The site on the DUF6916 domain-containing protein from Leifsonia poses a mixed chemical problem. Its strands expose backbone groups that need hydrogen-bond partners, while aromatic, small nonpolar and charged side chains lie side by side across the surface. A binder has to replace the water around them with a surface that matches in both shape and polarity.

Target sequence: MTATHADWQSASGSEVRAMAPDGTGYTLRLVDVSPARVDNGWVAYTLRFESGADLPAEQQTYELVVGSIAEPVFLVPTGRTADGLALEAVFAQAAPTSPAPPPQKES

Starting minibinder, 69 residues: GPPNFSFYYRGRLIRVYIPKDQDKKKPHRKVFVEVEDGNEIREYEVTAKASPDNPDEVFQLEQLPRLLN

The two are predicted to dock like this:
Amino acid sequence: MTATHADWQSASGSEVRAMAPDGTGYTLRLVDVSPARVDNGWVAYTLRFESGADLPAEQQTYELVVGSIAEPVFLVPTGRTADGLALEAVFAQAAPTSPAPPPQKES
Amino acid sequence: GPPNFSFYYRGRLIRVYIPKDQDKKKPHRKVFVEVEDGNEIREYEVTAKASPDNPDEVFQLEQLPRLLN
């Protein structure tokens, strides 16, 4: 089940378990979940993580586990922090069920 | 034509165009993004990973953070 924006917001500030494709486990922290931006029936948002010094400076898909969330997420290193790396992921999703269009009559 | 949607990322307007004629069974799609920064507009082809649960409705724009890094 794919996590929603609200699921990620609820996990903000938490430690996240991350398993690399080779099976190595790392600890990240979910440090920010941007506000959702809605446009034309789509919702977009950004997740930001911080790692320790042991995380490789590679972009790759990690299996992330935090709270009820367990899913693969492609993480991109975007900078360095005092303790390791900053990484980001950008999601876009169609909003559930668009409102029915109104009838074309206006008076 | 108009973008499928737009949003702000790192202070830049991102317009996303999703081509209709892609194999929906594949997990990765090609999308085109226009990145607006002041008076400049740059266009990129980006790989979007579709969610296996909602392949038409949920995407991760995988390379976008690298393009703007």

All structures and binding effects here are computed predictions, not measurements. The binder meets the target mainly through strands 1 and 5 and nearby loops. Each round compares a variant with the template, meaning the best design so far.

## Round 1: N4A

From what the model says, N4A likely has no effect on binding. Binder N4, in strand 1, hydrogen-bonds to target N40 through its backbone, and alanine does the same. The side-chain amide therefore seems dispensable. The starting design remains the template.

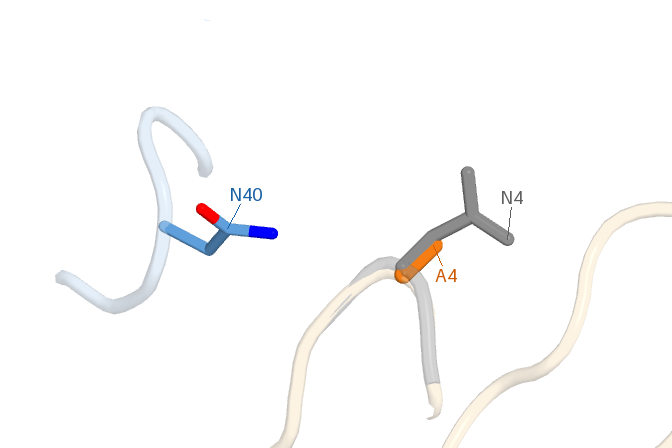
N4A beside target N40, with the old side chain in gray, the new one in orange and target residues in blue. The close-ups each come from a single predicted structure, whose polar contacts are dashed; a bond that most other predictions lack is treated as absent in the text.

## Round 2: F7S and I18V

In the F7S and I18V variant, predicted recognition of the target is poorer. Binder F7, in strand 1, covers target A44 and V90, whereas serine leaves them and touches target R37. Binder loop position 18 contacts target W42 with either side chain. Uncovering the nonpolar patch is a plausible cause, although the two substitutions are not separated. Neither is kept.

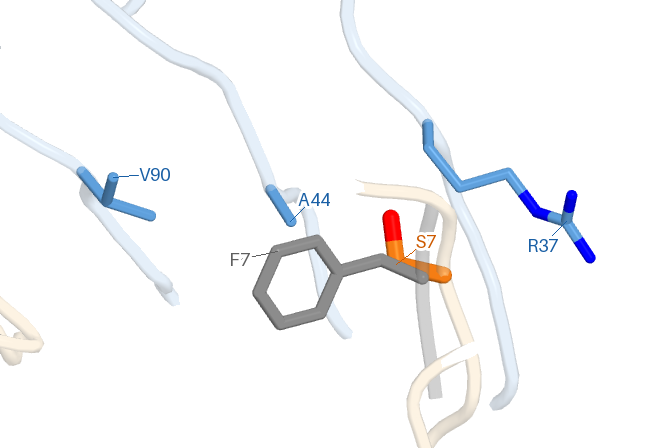
F7S with target R37, A44 and V90.

## Round 3: R66L

The short version for R66L: likely better binding. Binder R66, in the loop after strand 5, only grazes target Q59 and V76, while leucine settles against both. A compact nonpolar side chain may fit this spot more closely in the current design. L66 joins the template.

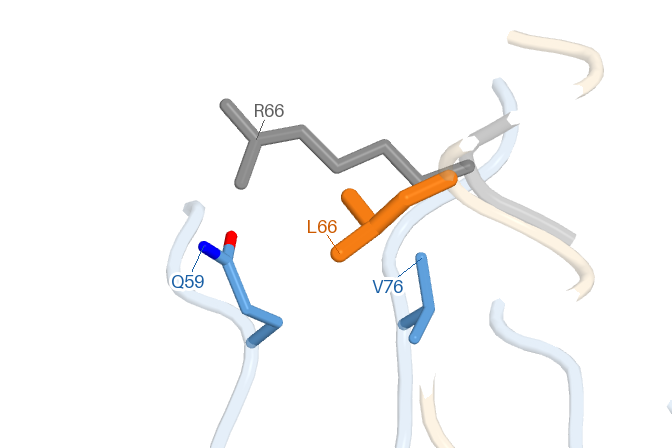
R66L with target Q59 and V76.

## Round 4: E57K and F59D

The double mutant E57K and F59D is classed as affinity-reducing in the prediction. Binder F59, in strand 5, rests on target W42. Aspartate keeps the backbone hydrogen bond to target A92 and bonds to target Q93, but gives up the ring contact. In the preceding loop, binder K57 touches target W42 and A94 but loses the backbone pairing with A94. Either loss could matter, and the template is unchanged.

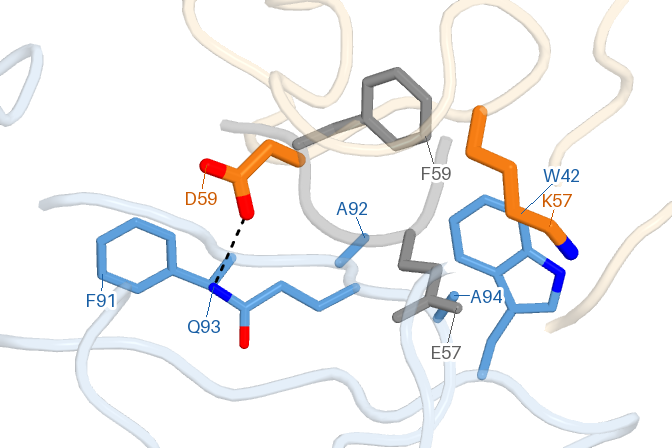
F59D and E57K with target W42, A92, Q93 and A94.

## Round 5: Y9K and F59A

With Y9K and F59A, the binder is expected to bind much less strongly. Binder Y9, in strand 1, lies across target T46, E88 and V90 and hydrogen-bonds to E88. Lysine offers only a salt bridge to E88. Binder A59 retains its backbone bond but cannot reach target W42. Removing aromatic packing from both strands probably outweighs the new charge pair, and both substitutions are dropped.

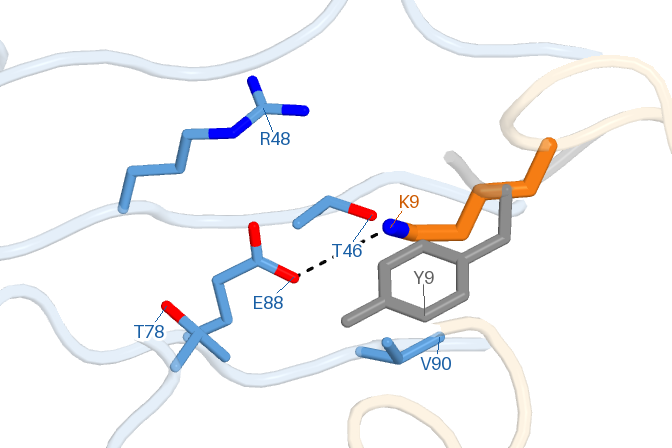
Y9K with target T46, E88 and V90.

## Round 6: E57K and F59L

Taken together, E57K and F59L appear to disfavor binding in the model. Binder L59 still touches target W42, K57 still touches target A94, and both backbone pairings survive. The contacts do not explain the decline, which could reflect the charge reversal, the missing ring or both. The template keeps E57 and F59.

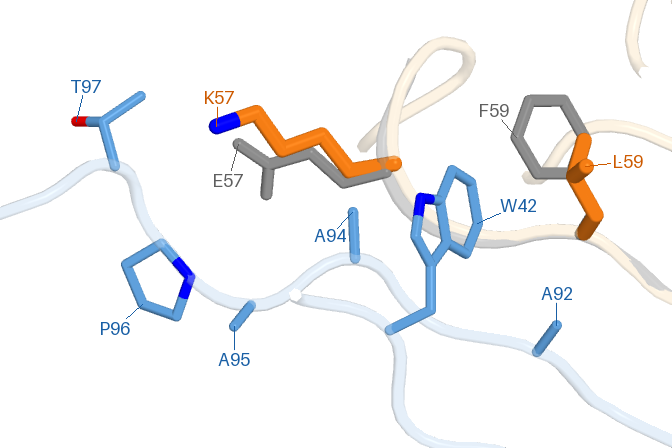
E57K and F59L with target W42, A92 and A94.

## Round 7: V58S and N69Q

According to the model, V58S with N69Q likely enhances binding. In strand 5, binder V58 leans on target Q93, and serine turns that contact into a hydrogen bond, a reasonable match for an amide. At the binder's C-terminus, N69 bonds to the backbone of target P77, while glutamine finds no lasting partner. Neither substitution can be credited alone, and both enter the template.

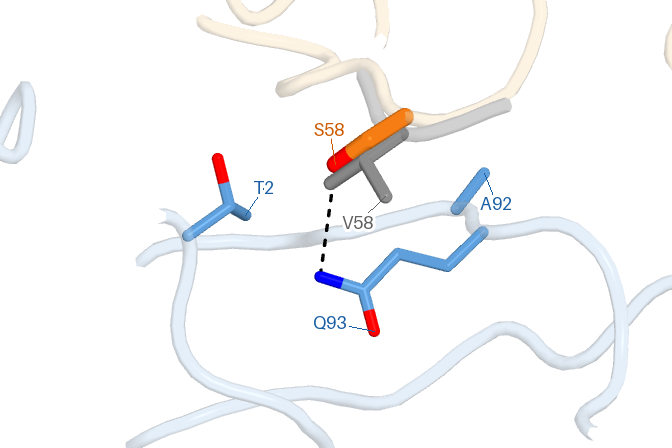
V58S with target T2, A92 and Q93.

## Round 8: F5M and D56K

In the F5M and D56K variant, computed recognition is far poorer. Binder F5, in strand 1, sits against target D39, W42 and A92, and methionine retains only W42 and A92. Binder loop position 56 hardly reaches target W42 before or after. A flexible chain may replace the flat ring poorly, but the reversed charge could also contribute. The template stays as it is.

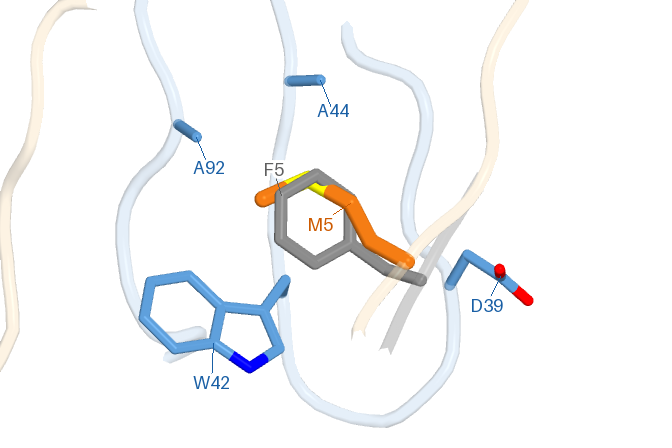
F5M with target D39, W42, A44 and A92.

## Round 9: D53L and D56L

The short version for D53L with D56L: likely much worse binding. Binder D53, in a loop, hydrogen-bonds to the backbone of target M1. Leucine still touches M1 but cannot make that bond, and binder L56 remains at the fringe of target W42. The pair adds nonpolar surface with little new packing to repay it, and may also unsettle the loop. Both aspartates stay.

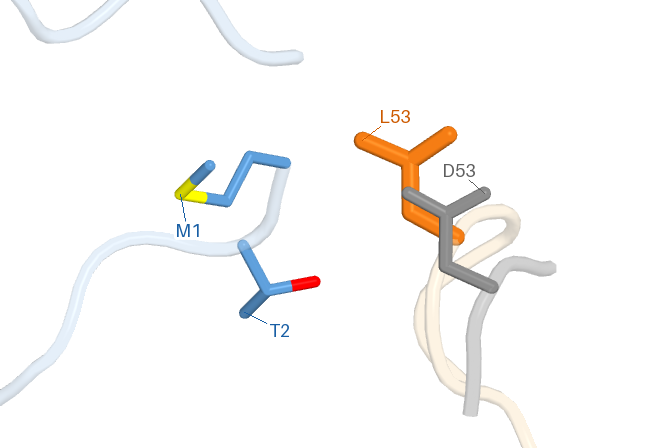
D53L with target M1 and T2.

## Round 10: Y9R

The prediction classes Y9R as strongly affinity-reducing. Arginine forms a salt bridge with target E88, but loses the tyrosine's packing and brings positive charge close to target R48. Binder F7 also leaves target A44 and V90, and binder R10 loses its own bridge to E88. Together with round 5, this suggests that a neutral aromatic hydrogen-bond donor suits the position better than a cation. Y9 stays.

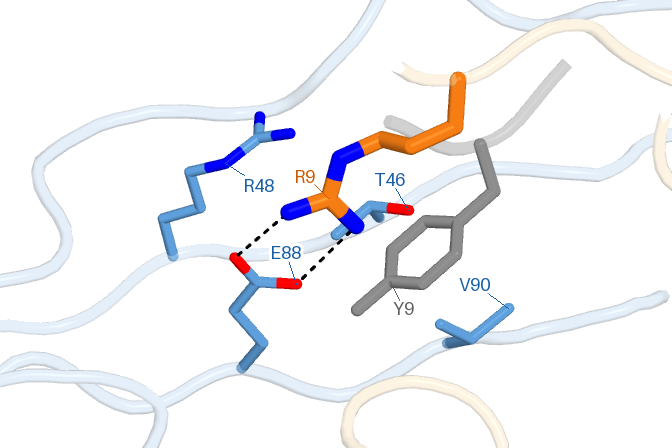
Y9R with target T46, R48, E88 and V90.

## Round 11: L66R

If the template takes L66R, it is predicted to bind about as strongly. Arginine keeps the contact with target Q59 and gives up target V76. This reverses round 3 without a matching penalty, so leucine's advantage may depend on the surrounding sequence, which now includes binder S58 and Q69. The template retains L66.

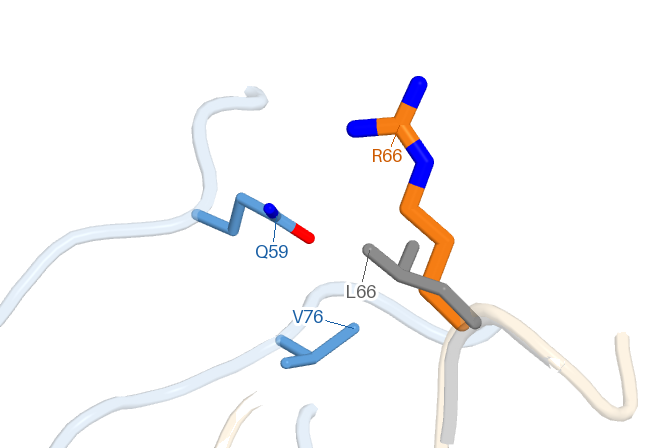
L66R with target Q59 and V76.

## Round 12: S58R and L64I

As a pair, S58R and L64I appear to favor binding in the model. Binder S58 bonds only to target Q93. Arginine stretches along target T2, F91 and Q93, hydrogen-bonds to the backbone of target A3 and forms a salt bridge with target E71, using both its hydrocarbon stem and its charged tip.

Binder loop position 64 touches target V90 with either isomer. Binder L61 now packs there too, while binder S51 lets go of target T2 and binder F5 of target D39. This round cannot apportion the gain, and both substitutions are carried forward.

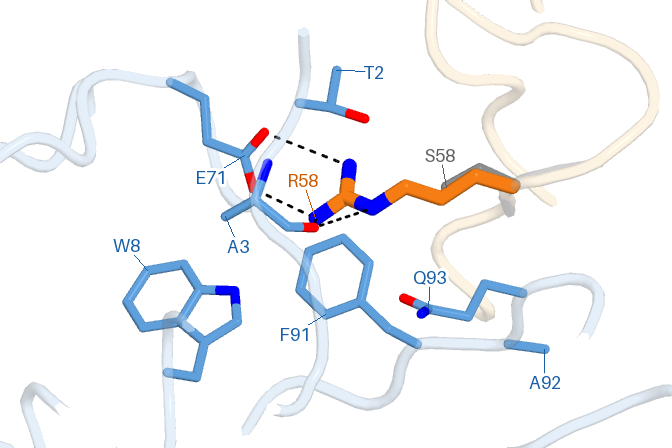
S58R with target T2, A3, E71, F91 and Q93.

## Round 13: I64L

From what the model says, I64L likely diminishes binding sharply. Leucine still meets target V90, but binder L61 loses its packing on V90 and binder E57 its packing on target A94. The reversal isolates position 64 and shows that isoleucine matters when R58 is present. Its branching near the backbone may help seat neighboring residues. I64 stays.

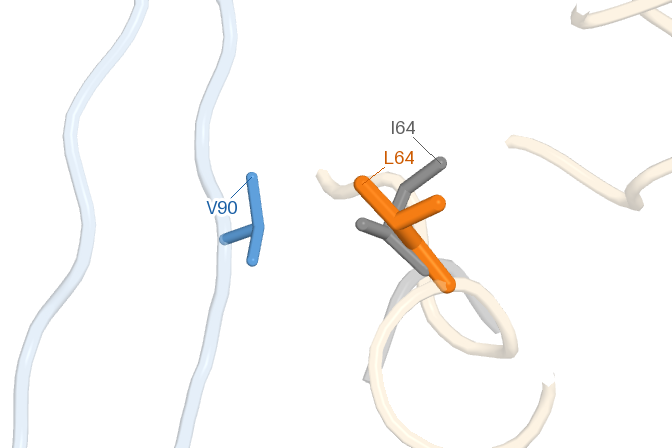
I64L with target V90.

## Round 14: R58V and Q69N

In the R58V and Q69N variant, modelled recognition is poorer. Valine keeps only the contact with target Q93, giving up the arginine's wider packing, hydrogen bond and salt bridge. Binder N69 rests on target T78, which Q69 merely brushes. The lost arginine network is the likelier cause, though it is not tested alone. The template keeps R58 and Q69.

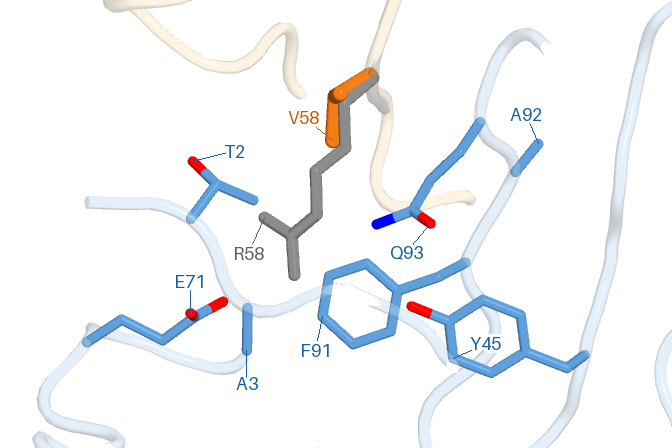
R58V with target T2, A3, E71, F91 and Q93.

## Round 15: E57K and Q60V

The short version for E57K with Q60V: likely far worse binding. Binder Q60, in strand 5, lies against target F74 and F91 and hydrogen-bonds to the F74 backbone. Valine, shorter and lacking an amide, touches only F91. Binder K57 holds its backbone bond to target A94 but no longer packs there. Both losses may contribute, and neither substitution is adopted.

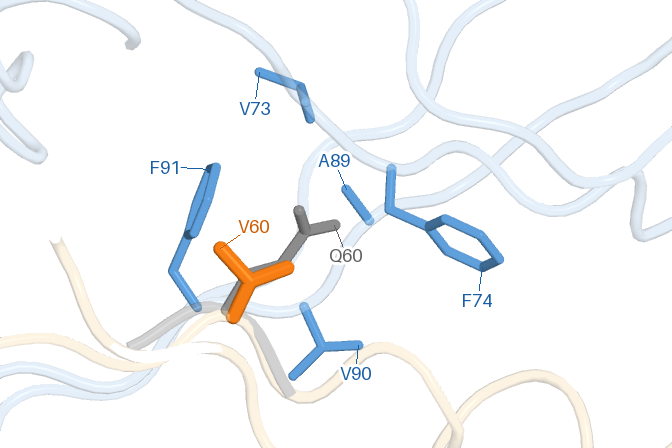
Q60V with target V73, F74 and F91.

## Round 16: F5I and L66E

The double mutant F5I and L66E is predicted to be strongly affinity-reducing. In the template, binder F5 contacts target W42 and A92, and binder L66 contacts target Q59 and V76. The variant cannot be placed reliably on the target, so its contacts are unknown. Losing a ring and putting a charge beside a valine are both possible costs. The template is unchanged.

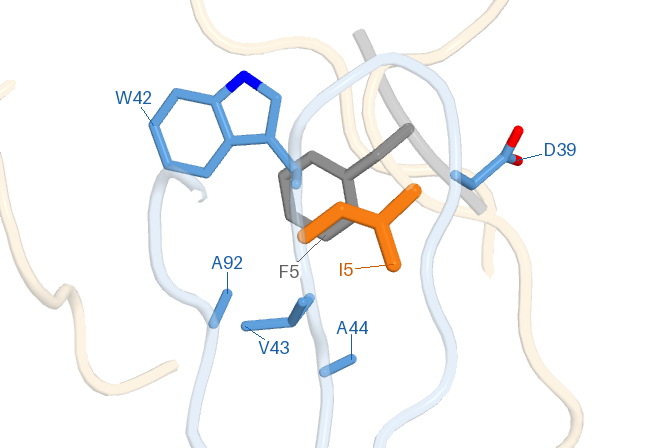
F5I with target D39, W42, A44 and A92.

## Round 17: E57I

With E57I, the binder is expected to bind less strongly. Isoleucine preserves the backbone pairing with target A94 but loses the glutamate's packing against it. This single change suggests that the side chain matters here, through reach or charge, so E57K may share in the earlier declines. E57 stays.

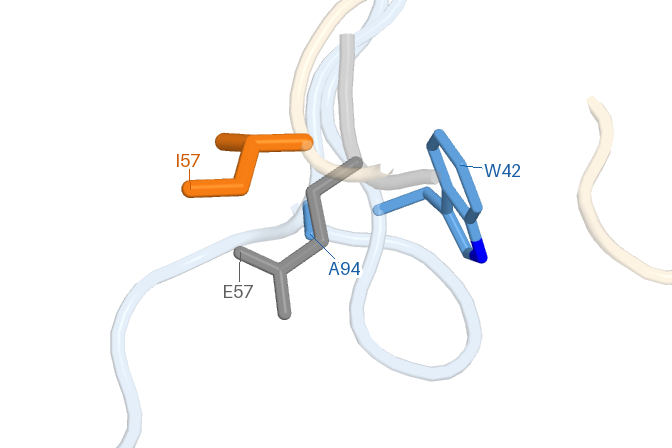
E57I with target W42 and A94.

## Round 18: I18Y and E57Y

Taken together, I18Y and E57Y appear to disfavor binding heavily in the model. Binder position 18 scarcely meets target W42 with either residue. Binder Y57 keeps the packing and backbone bond at target A94 and adds target T4, while binder L61 loses its packing on target V90. These modest shifts do not readily explain so large a drop. Neither substitution is kept.

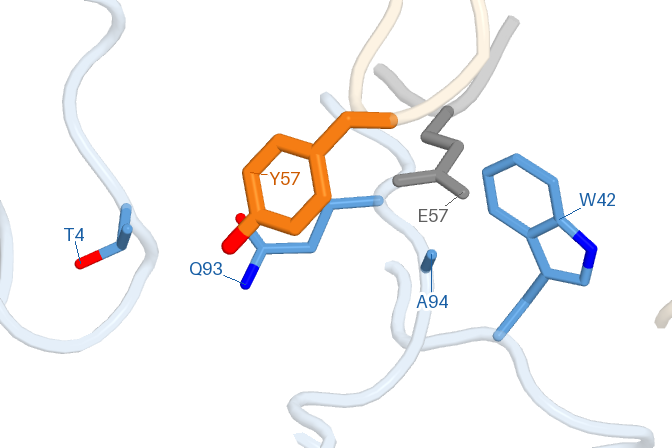
E57Y with target T4, W42, Q93 and A94.

## What the target wants

The best design is the template from round 12, which carries V58R, L64I, R66L and N69Q relative to the start. It is predicted to bind far better than the starting design, and its interface is modelled with confidence.

Final sequence: GPPNFSFYYRGRLIRVYIPKDQDKKKPHRKVFVEVEDGNEIREYEVTAKASPDNPDERFQLEQIPLLLQ

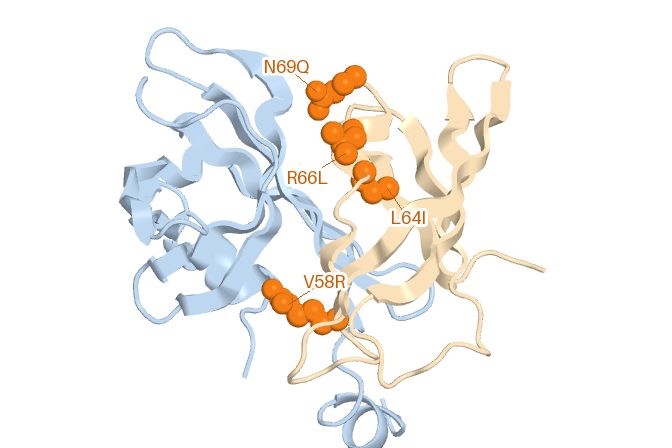
The whole final complex, with the target in pale blue, the binder in pale orange and side chains that differ from the start as orange spheres.

The predictions favor a binder that engages two target segments through backbone hydrogen bonds. Binder positions 4 and 6 meet target N40 and D39, and positions 57, 59 and 61 pair with target A94, A92 and V90. Aromatic side chains cover the surface around this framework: binder F5 and F59 on target W42, F7 on target A44 and V90, and Y9 across target T46, E88 and V90. Of these rings, only Y9 is tested alone.

The favored polar residues are long enough to pack as well as bond, with binder R58 reaching target E71, Q60 reaching the backbone of target F74, and E57 lying against target A94. Beside target V90, binder position 64 is best served by isoleucine in the final context. The preference for L66 is less firm, and position 4 tolerates alanine.

The predictions disfavor a cation at binder position 9, even with a salt bridge on offer, and variants that shrink the aromatic anchors, shorten Q60, replace E57 or exchange both D53 and D56 for leucine.